# An antibody Fv against MJ0764, change by change

The target is MJ0764, an uncharacterized protein from Methanocaldococcus jannaschii. The site is a surface of strands and adjoining loops, where charged and polar side chains mix with hydrophobic ones.

Target sequence: MIEKVYEFKRDAKTKVVEKLVNTEHVQINHIVLPRGEQMPKHYSNSYVHLIIIKGEMTLTLEDQEPHNYKEGNIVYVPFNVKMLIQNINSDILEFFVVKAPHPKKLNAPEDPIKCE

Starting Fv: VH: EVQLVESGGGLVQPGGSLRLSCAASGFTFSDFTMNWVRQAPGKGLEWVGEILAAANGGTTHYAESVKGRFTISRDDSKNSLYLQMNSLKTEDTAVYYCARDDEDYDWDDDGVPGEAPWGQGTTVTVSS VL: DIVMTQTPLSLSVTPGQPASISCKSSQSRRALVMEAFINWVLQKPGQSPQRLIYEGSKRDSGVPDRFSGSGSGTDFTLKISRVEAEDVGVYYCMQDWFPPTFGQGTKLEIK

Binder residues carry HC or LC for the heavy or light chain, and residues without a prefix belong to the target. Numbering runs sequentially along each chain. All structures and binding outcomes here are computed predictions rather than measurements.

## Design 1

The changes are HC Y105W/P113G with LC R30N. In the starting design, our first running best, HC Y105 hydrogen-bonds to K104 and N45, HC P113 rests on P40, and LC R30 bonds to the backbone of E62 and D63.

Next to the running best, this variant is predicted to bind about equally well, and we leave it behind. HC W105 keeps the backbone bond to N45 and still lies against K104, while HC G113 loses P40 and LC N30 only grazes the target. HC W107 picks up M83 and I85, so the lost contacts may be either minor or compensated.

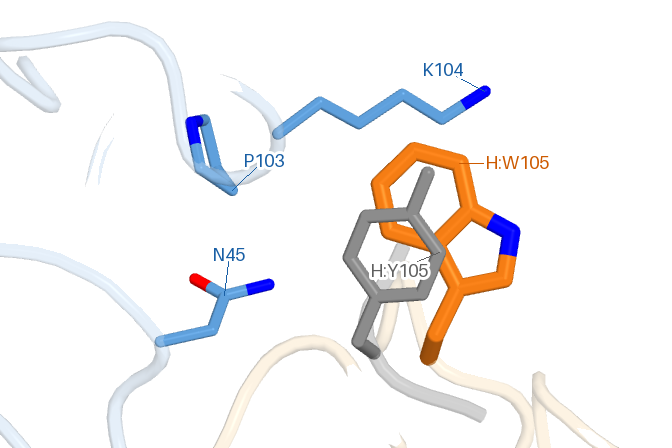
HC Y105W, with the old side chain in gray, the new one in orange, and target residues N45, P103 and K104 in blue. In every panel, a dashed line is a polar contact in that particular model; a bond that most other predictions lack is treated as absent in the text.

## Design 2

Here HC A54N/P113F joins LC A36L/D96Q. HC A54 has no stable contact, HC P113 sits on P40, and LC A36 lightly touches Q38, K41, L84 and Q86. LC D96, in CDR-L3, forms a salt bridge with K41 and bonds to K82 through its backbone.

Predicted affinity falls far below that of the running best. No reliable pose emerges, so there are no new contacts to read. Losing the charge opposite K41 and crowding the interface with larger side chains are both plausible causes.

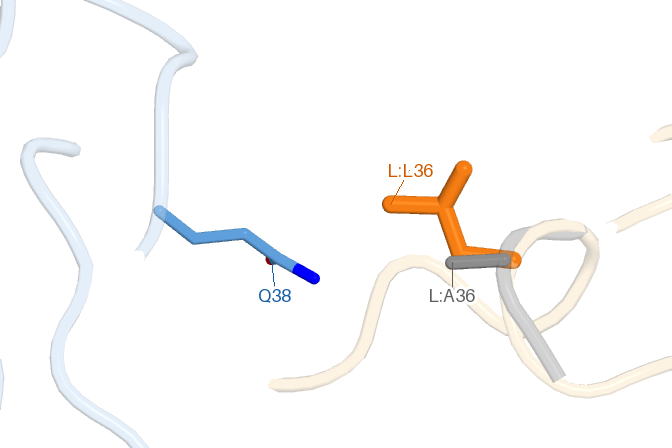
LC A36L near target Q38, with the old binder laid onto the new pose.

## Design 3

This design combines HC A55Q with LC A36S/D96K. HC A55 brushes N45 and F79, LC A36 sits loosely by Q38 and Q86, and LC D96 pairs with K41.

After these changes, the binder is expected to bind much more loosely. HC Q55 reaches P103 and LC S36 hydrogen-bonds to both glutamines, but LC K96 now lies against K41. Replacing a salt bridge with two neighboring positive charges is the likeliest problem, and could mask any benefit from the other changes.

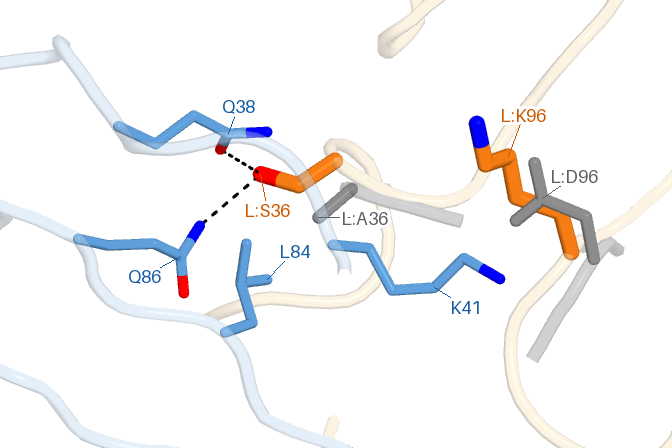
LC A36S/D96K among target residues Q38, K41, L84 and Q86.

## Design 4

Next comes HC G57R/D108E with LC A36S. HC G57 in CDR-H2 has no steady partner, HC D108 in CDR-H3 just reaches V17, and LC A36 in CDR-L1 makes only glancing contacts.

The predicted effect on binding is favorable, and all three changes enter the running best. HC R57 lies on F79 and L106, bonding to the latter's backbone. HC E108, one methylene longer than aspartate, forms a salt bridge with K99. LC S36 hydrogen-bonds to Q38 and Q86, and through its backbone to K41. A small hydroxyl seems well suited to those two amides, though any of the three changes could contribute.

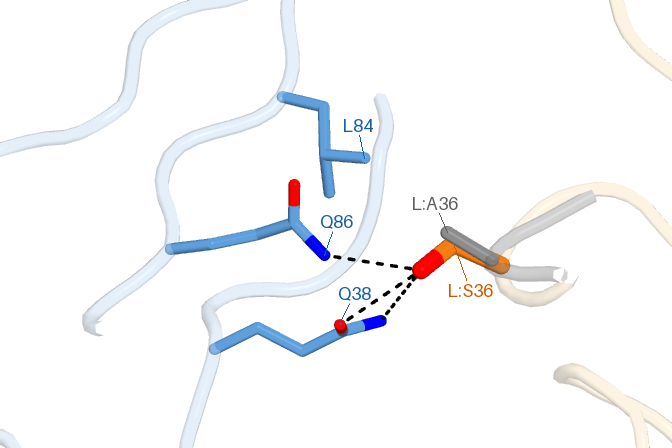
LC A36S beside target residues Q38, L84 and Q86.

## Design 5

The changes are HC W107N/G111W and LC S36I/W97R. HC W107 covers M39 and H42, the HC G111 backbone bonds to K15, and LC S36 holds the two glutamines. LC W97 spreads across K41, E62, K82, M83 and L84.

The prediction for this set is sharply reduced binding. The pose shifts, HC N107 retains only faint contacts, and HC W111 loses K15. LC I36 trades hydrogen bonds for packing, while LC R97 keeps a bond to the E62 backbone but leaves the strand surface. Losing that broad aromatic contact probably matters, although the four changes cannot be separated.

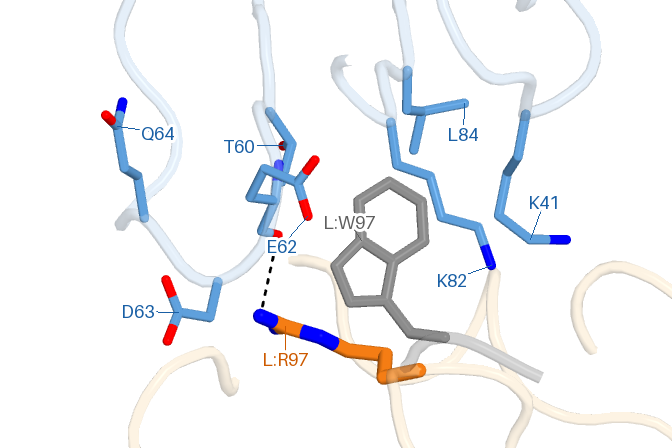
LC W97R with target residues K41, T60, E62, D63, Q64, K82 and L84.

## Design 6

HC G114Q alters a CDR-H3 residue that has no lasting contact with the target.

The binder bearing it is predicted to engage about as tightly as the running best, which stays in place. The glutamine finds no partner either, suggesting that this position has room for a side chain but gains little from this one.

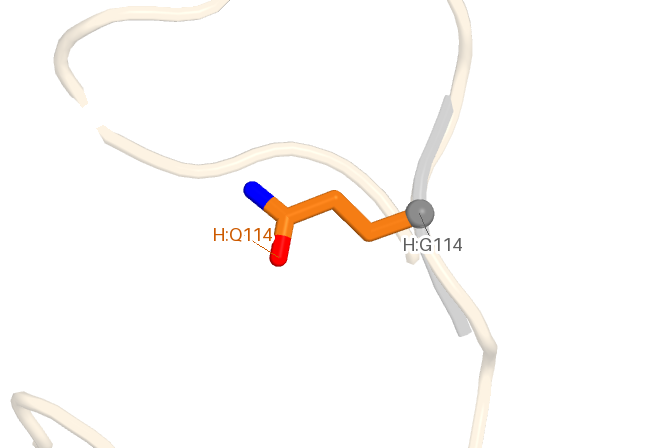
HC G114Q, with no target residue close enough to be drawn.

## Design 7

This design carries HC E50W/E103A/Y105V/D109R. HC E50 hydrogen-bonds to Y43, HC E103 leans on H42, HC Y105 skims residues including N45 and K104, and HC D109 forms a salt bridge with K19.

Compared with the running best, the variant is predicted to bind worse. HC W50 touches Y43 without the hydrogen bond, HC A103 loses contact, and HC V105 settles on P40. HC R109 gives up K19 and ends up near K104. A positive charge likely suits this lysine-rich region poorly, and the lost bond to Y43 may add to the cost.

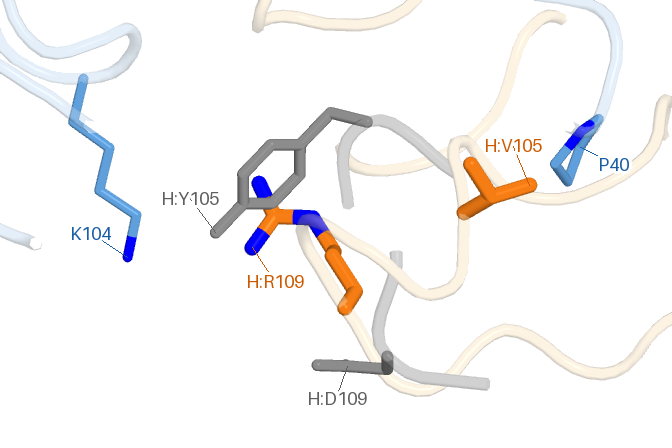
HC Y105V/D109R near target P40 and K104, with the old binder laid onto the new pose.

## Design 8

Here HC E50D/E108Y/P113I accompanies LC V33S. HC E50 bonds to Y43, HC E108 pairs with K99, HC P113 rests on P40, and LC V33 fits against P66 and Q86.

Computed affinity drops steeply relative to the running best. The pose shifts, all four interactions weaken or vanish, and HC N56 and HC T59 lose their hydrogen bonds to N80. Aspartate may be too short to hold Y43, and tyrosine cannot replace the charge facing K99, so several losses probably add up.

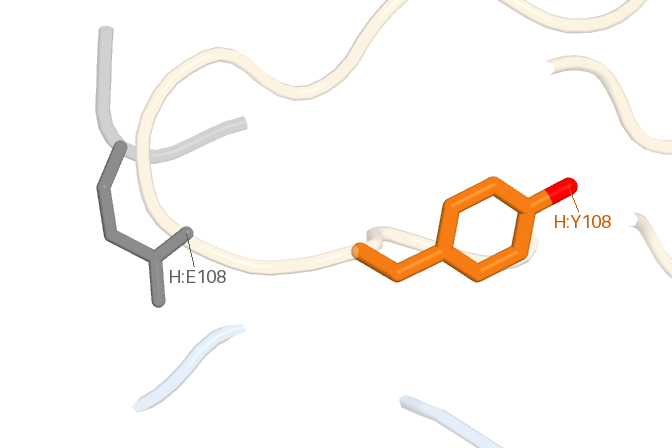
HC E108Y, with the old binder laid onto the new pose and no target residue near enough to draw.

## Design 9

LC W97Y is the only change. The tryptophan lies over K41, E62, K82, M83 and L84, and bonds to the E62 backbone.

After this change, the binder is expected to bind more loosely. Tyrosine hydrogen-bonds to the backbones of T60, E62 and K82, but no longer covers M83 or L84. The indole's larger hydrophobic face appears to be worth more than the added polar contacts, which must compete with water.

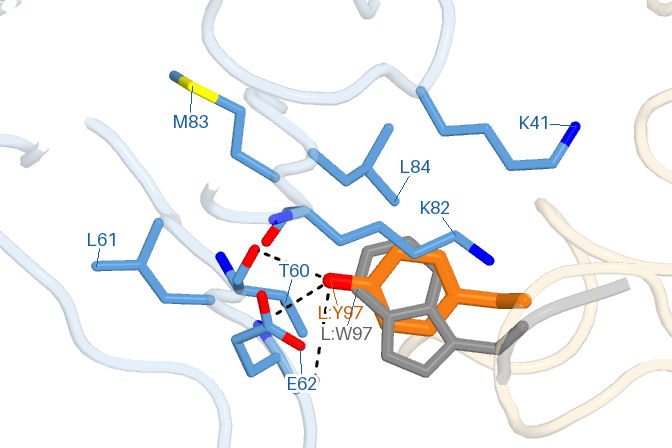
LC W97Y against target residues K41, T60, L61, E62, K82, M83 and L84.

## Design 10

HC R57G restores the starting glycine. The arginine lies along F79 and L106 and bonds to the L106 backbone.

The predicted effect on binding is roughly neutral, and the running best keeps its arginine. HC G57 merely grazes N107, but the backbones of HC A55 and HC N56 gain bonds to N107 and N80, respectively. The arginine looks dispensable, which points toward HC E108, LC S36 or both as the source of the gain in design 4.

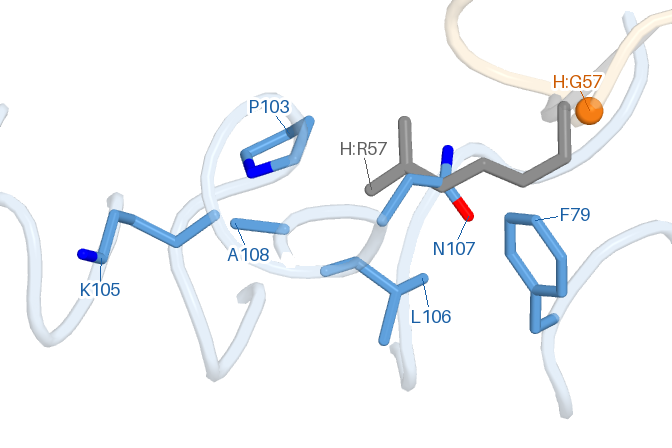
HC R57G near target F79, P103 and the stretch from K105 to A108.

## Design 11

LC F98V changes a CDR-L3 residue whose ring makes only slight contact with Y43 and K82.

Here the prediction is enhanced binding, and the design becomes the running best. LC V98 nestles against E62 and K82, while Y43 gains packing from HC E50 and a hydrogen bond from HC H61. The compact, branched side chain probably fits this space better than the ring and may let its neighbors settle.

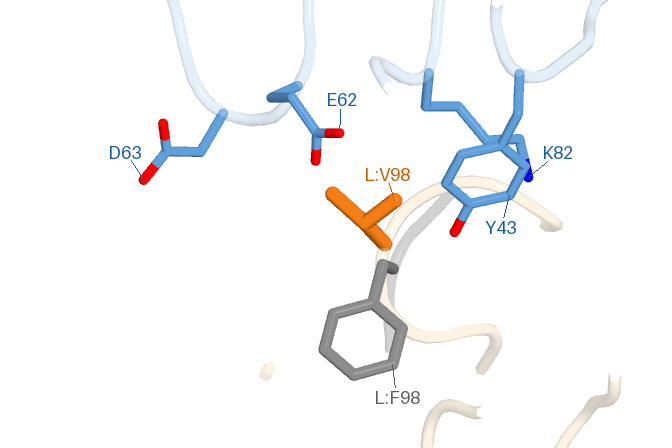
LC F98V among target residues Y43, E62, D63 and K82.

## Design 12

The changes are HC E50L/T59S and LC D96Q/V98F. HC E50 bonds to Y43 and HC T59 to N80, while LC D96 pairs with K41 and LC V98 contacts E62 and K82.

The binder bearing them is predicted to engage far less tightly than the running best. HC S59 keeps its bond, but HC L50 loses Y43, LC Q96 offers K41 a neutral hydrogen bond in place of the salt bridge, and LC F98 loses the valine's packing. Undoing design 11 presumably explains part of the drop, and removing the two carboxylates may explain more.

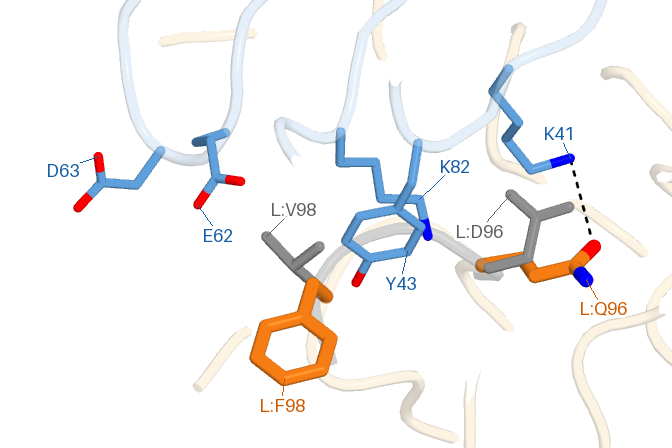
LC D96Q/V98F with target residues K41, Y43, E62, D63 and K82.

## Design 13

This design pairs HC A55G/R57G/W107D with LC L32T. HC A55 brushes N45 and F79, and HC R57 contacts F79 and N107. HC W107 covers I31, M39, P40 and H42, and LC L32 touches I88.

Against the running best, predicted binding is about equal, so none of these changes is kept. HC G57 and LC T32 make little contact, but the HC G55 backbone bonds to N107. HC D107 finds hydrogen bonds with K19, Q27 and H102, while HC Y105 moves onto H42 and Y43. CDR-H3 seems able to rearrange and make up for its missing tryptophan.

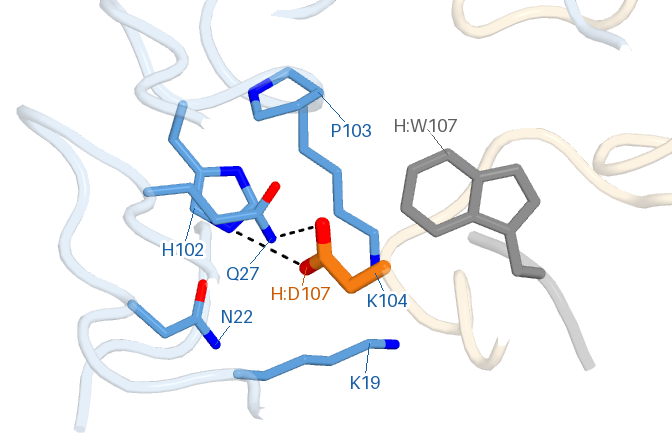
HC W107D near target K19, N22, Q27, H102, P103 and K104, with the old binder laid onto the new pose.

## Design 14

Here HC E103T/Y105D joins LC R30Y/E35A. HC E103 rests on P40, and HC Y105 lies against P103 and K104 while its backbone bonds to N45. LC R30 contacts D63 and bonds to its backbone, and LC E35 has no steady partner.

Predicted affinity rises, and all four changes pass into the running best. HC T103 keeps P40, HC D105 keeps the N45 bond, and LC A35 remains out of contact. LC Y30 lies across T60 and D63 and bonds to the E62 backbone. That ring packing could explain the gain, as could an acid near the target's lysines, but neither change is tested alone.

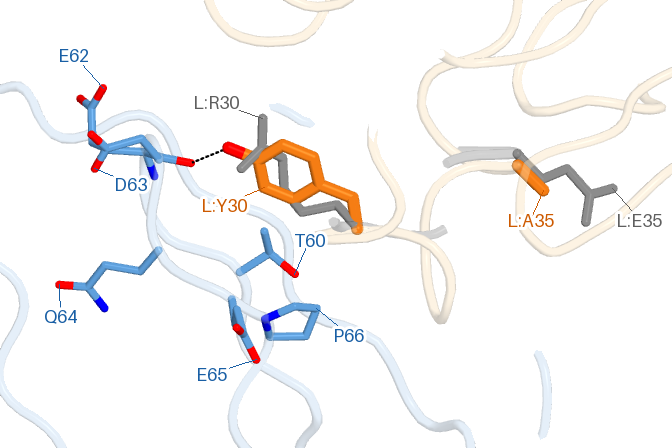
LC R30Y/E35A beside target T60 and the loop from E62 to P66.

## Design 15

The changes are HC D109S and LC L32P/V98I. HC D109 forms a salt bridge with K19, LC L32 touches I88, and LC V98 sits against E62 and K82.

After these changes, the binder is expected to bind much as before, and the running best stands. LC I98 preserves the valine's contacts, whereas HC S109 and LC P32 only graze their partners. New hydrogen bonds from CDR-H2 to N107 may offset those losses.

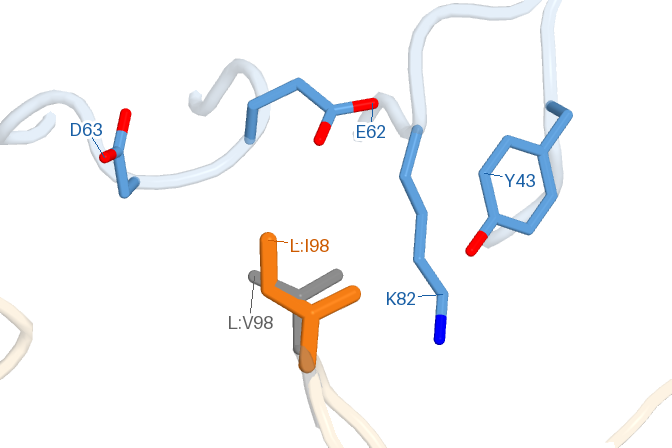
LC V98I with target residues Y43, E62, D63 and K82.

## What the target wants from a binder

Design 14 is the best overall and is predicted to bind far better than the start, with a confidently modelled interface. It carries HC G57R/E103T/Y105D/D108E and LC R30Y/E35A/A36S/F98V.

Final sequence: VH: EVQLVESGGGLVQPGGSLRLSCAASGFTFSDFTMNWVRQAPGKGLEWVGEILAAANRGTTHYAESVKGRFTISRDDSKNSLYLQMNSLKTEDTAVYYCARDDTDDDWEDDGVPGEAPWGQGTTVTVSS VL: DIVMTQTPLSLSVTPGQPASISCKSSQSRYALVMASFINWVLQKPGQSPQRLIYEGSKRDSGVPDRFSGSGSGTDFTLKISRVEAEDVGVYYCMQDWVPPTFGQGTKLEIK

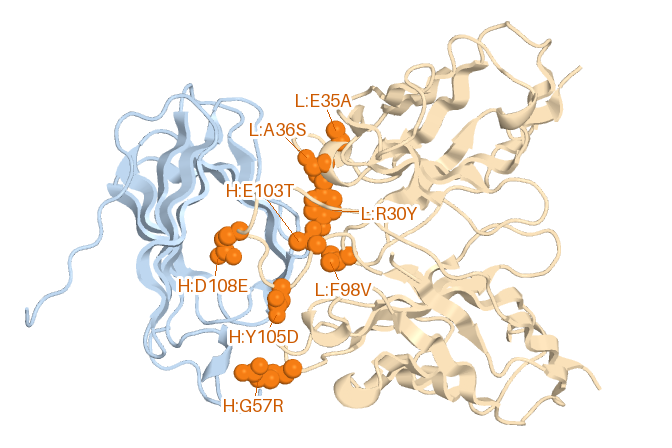
The whole final complex, with the target in pale blue, the binder in pale orange, and side chains that differ from the start as orange spheres.

The clearest preferences lie in CDR-L3, where single changes support them. The predictions favor tryptophan over tyrosine at LC 97, spanning K41 and the strand from K82 to L84. At LC 98 they favor a branched aliphatic residue over phenylalanine, set against E62 and K82.

Combined changes suggest the rest. The predictions favor aspartate at LC 96 for K41 and glutamate at HC 50 for Y43, since every design replacing either ranks lower. They also lean toward serine at LC 36 for Q38 and Q86, tyrosine at LC 30 over T60 and D63, and an acidic CDR-H3 facing K19 and K99, including glutamate at HC 108. HC 57 and HC 114 tolerate the single changes tried, and even HC W107 can be replaced in one combination.

The features to avoid, on these predictions, are positive charge facing the target's lysines, bulky hydrophobic residues at LC 36, and extra hydrogen bonds bought at the cost of the packing under LC W97.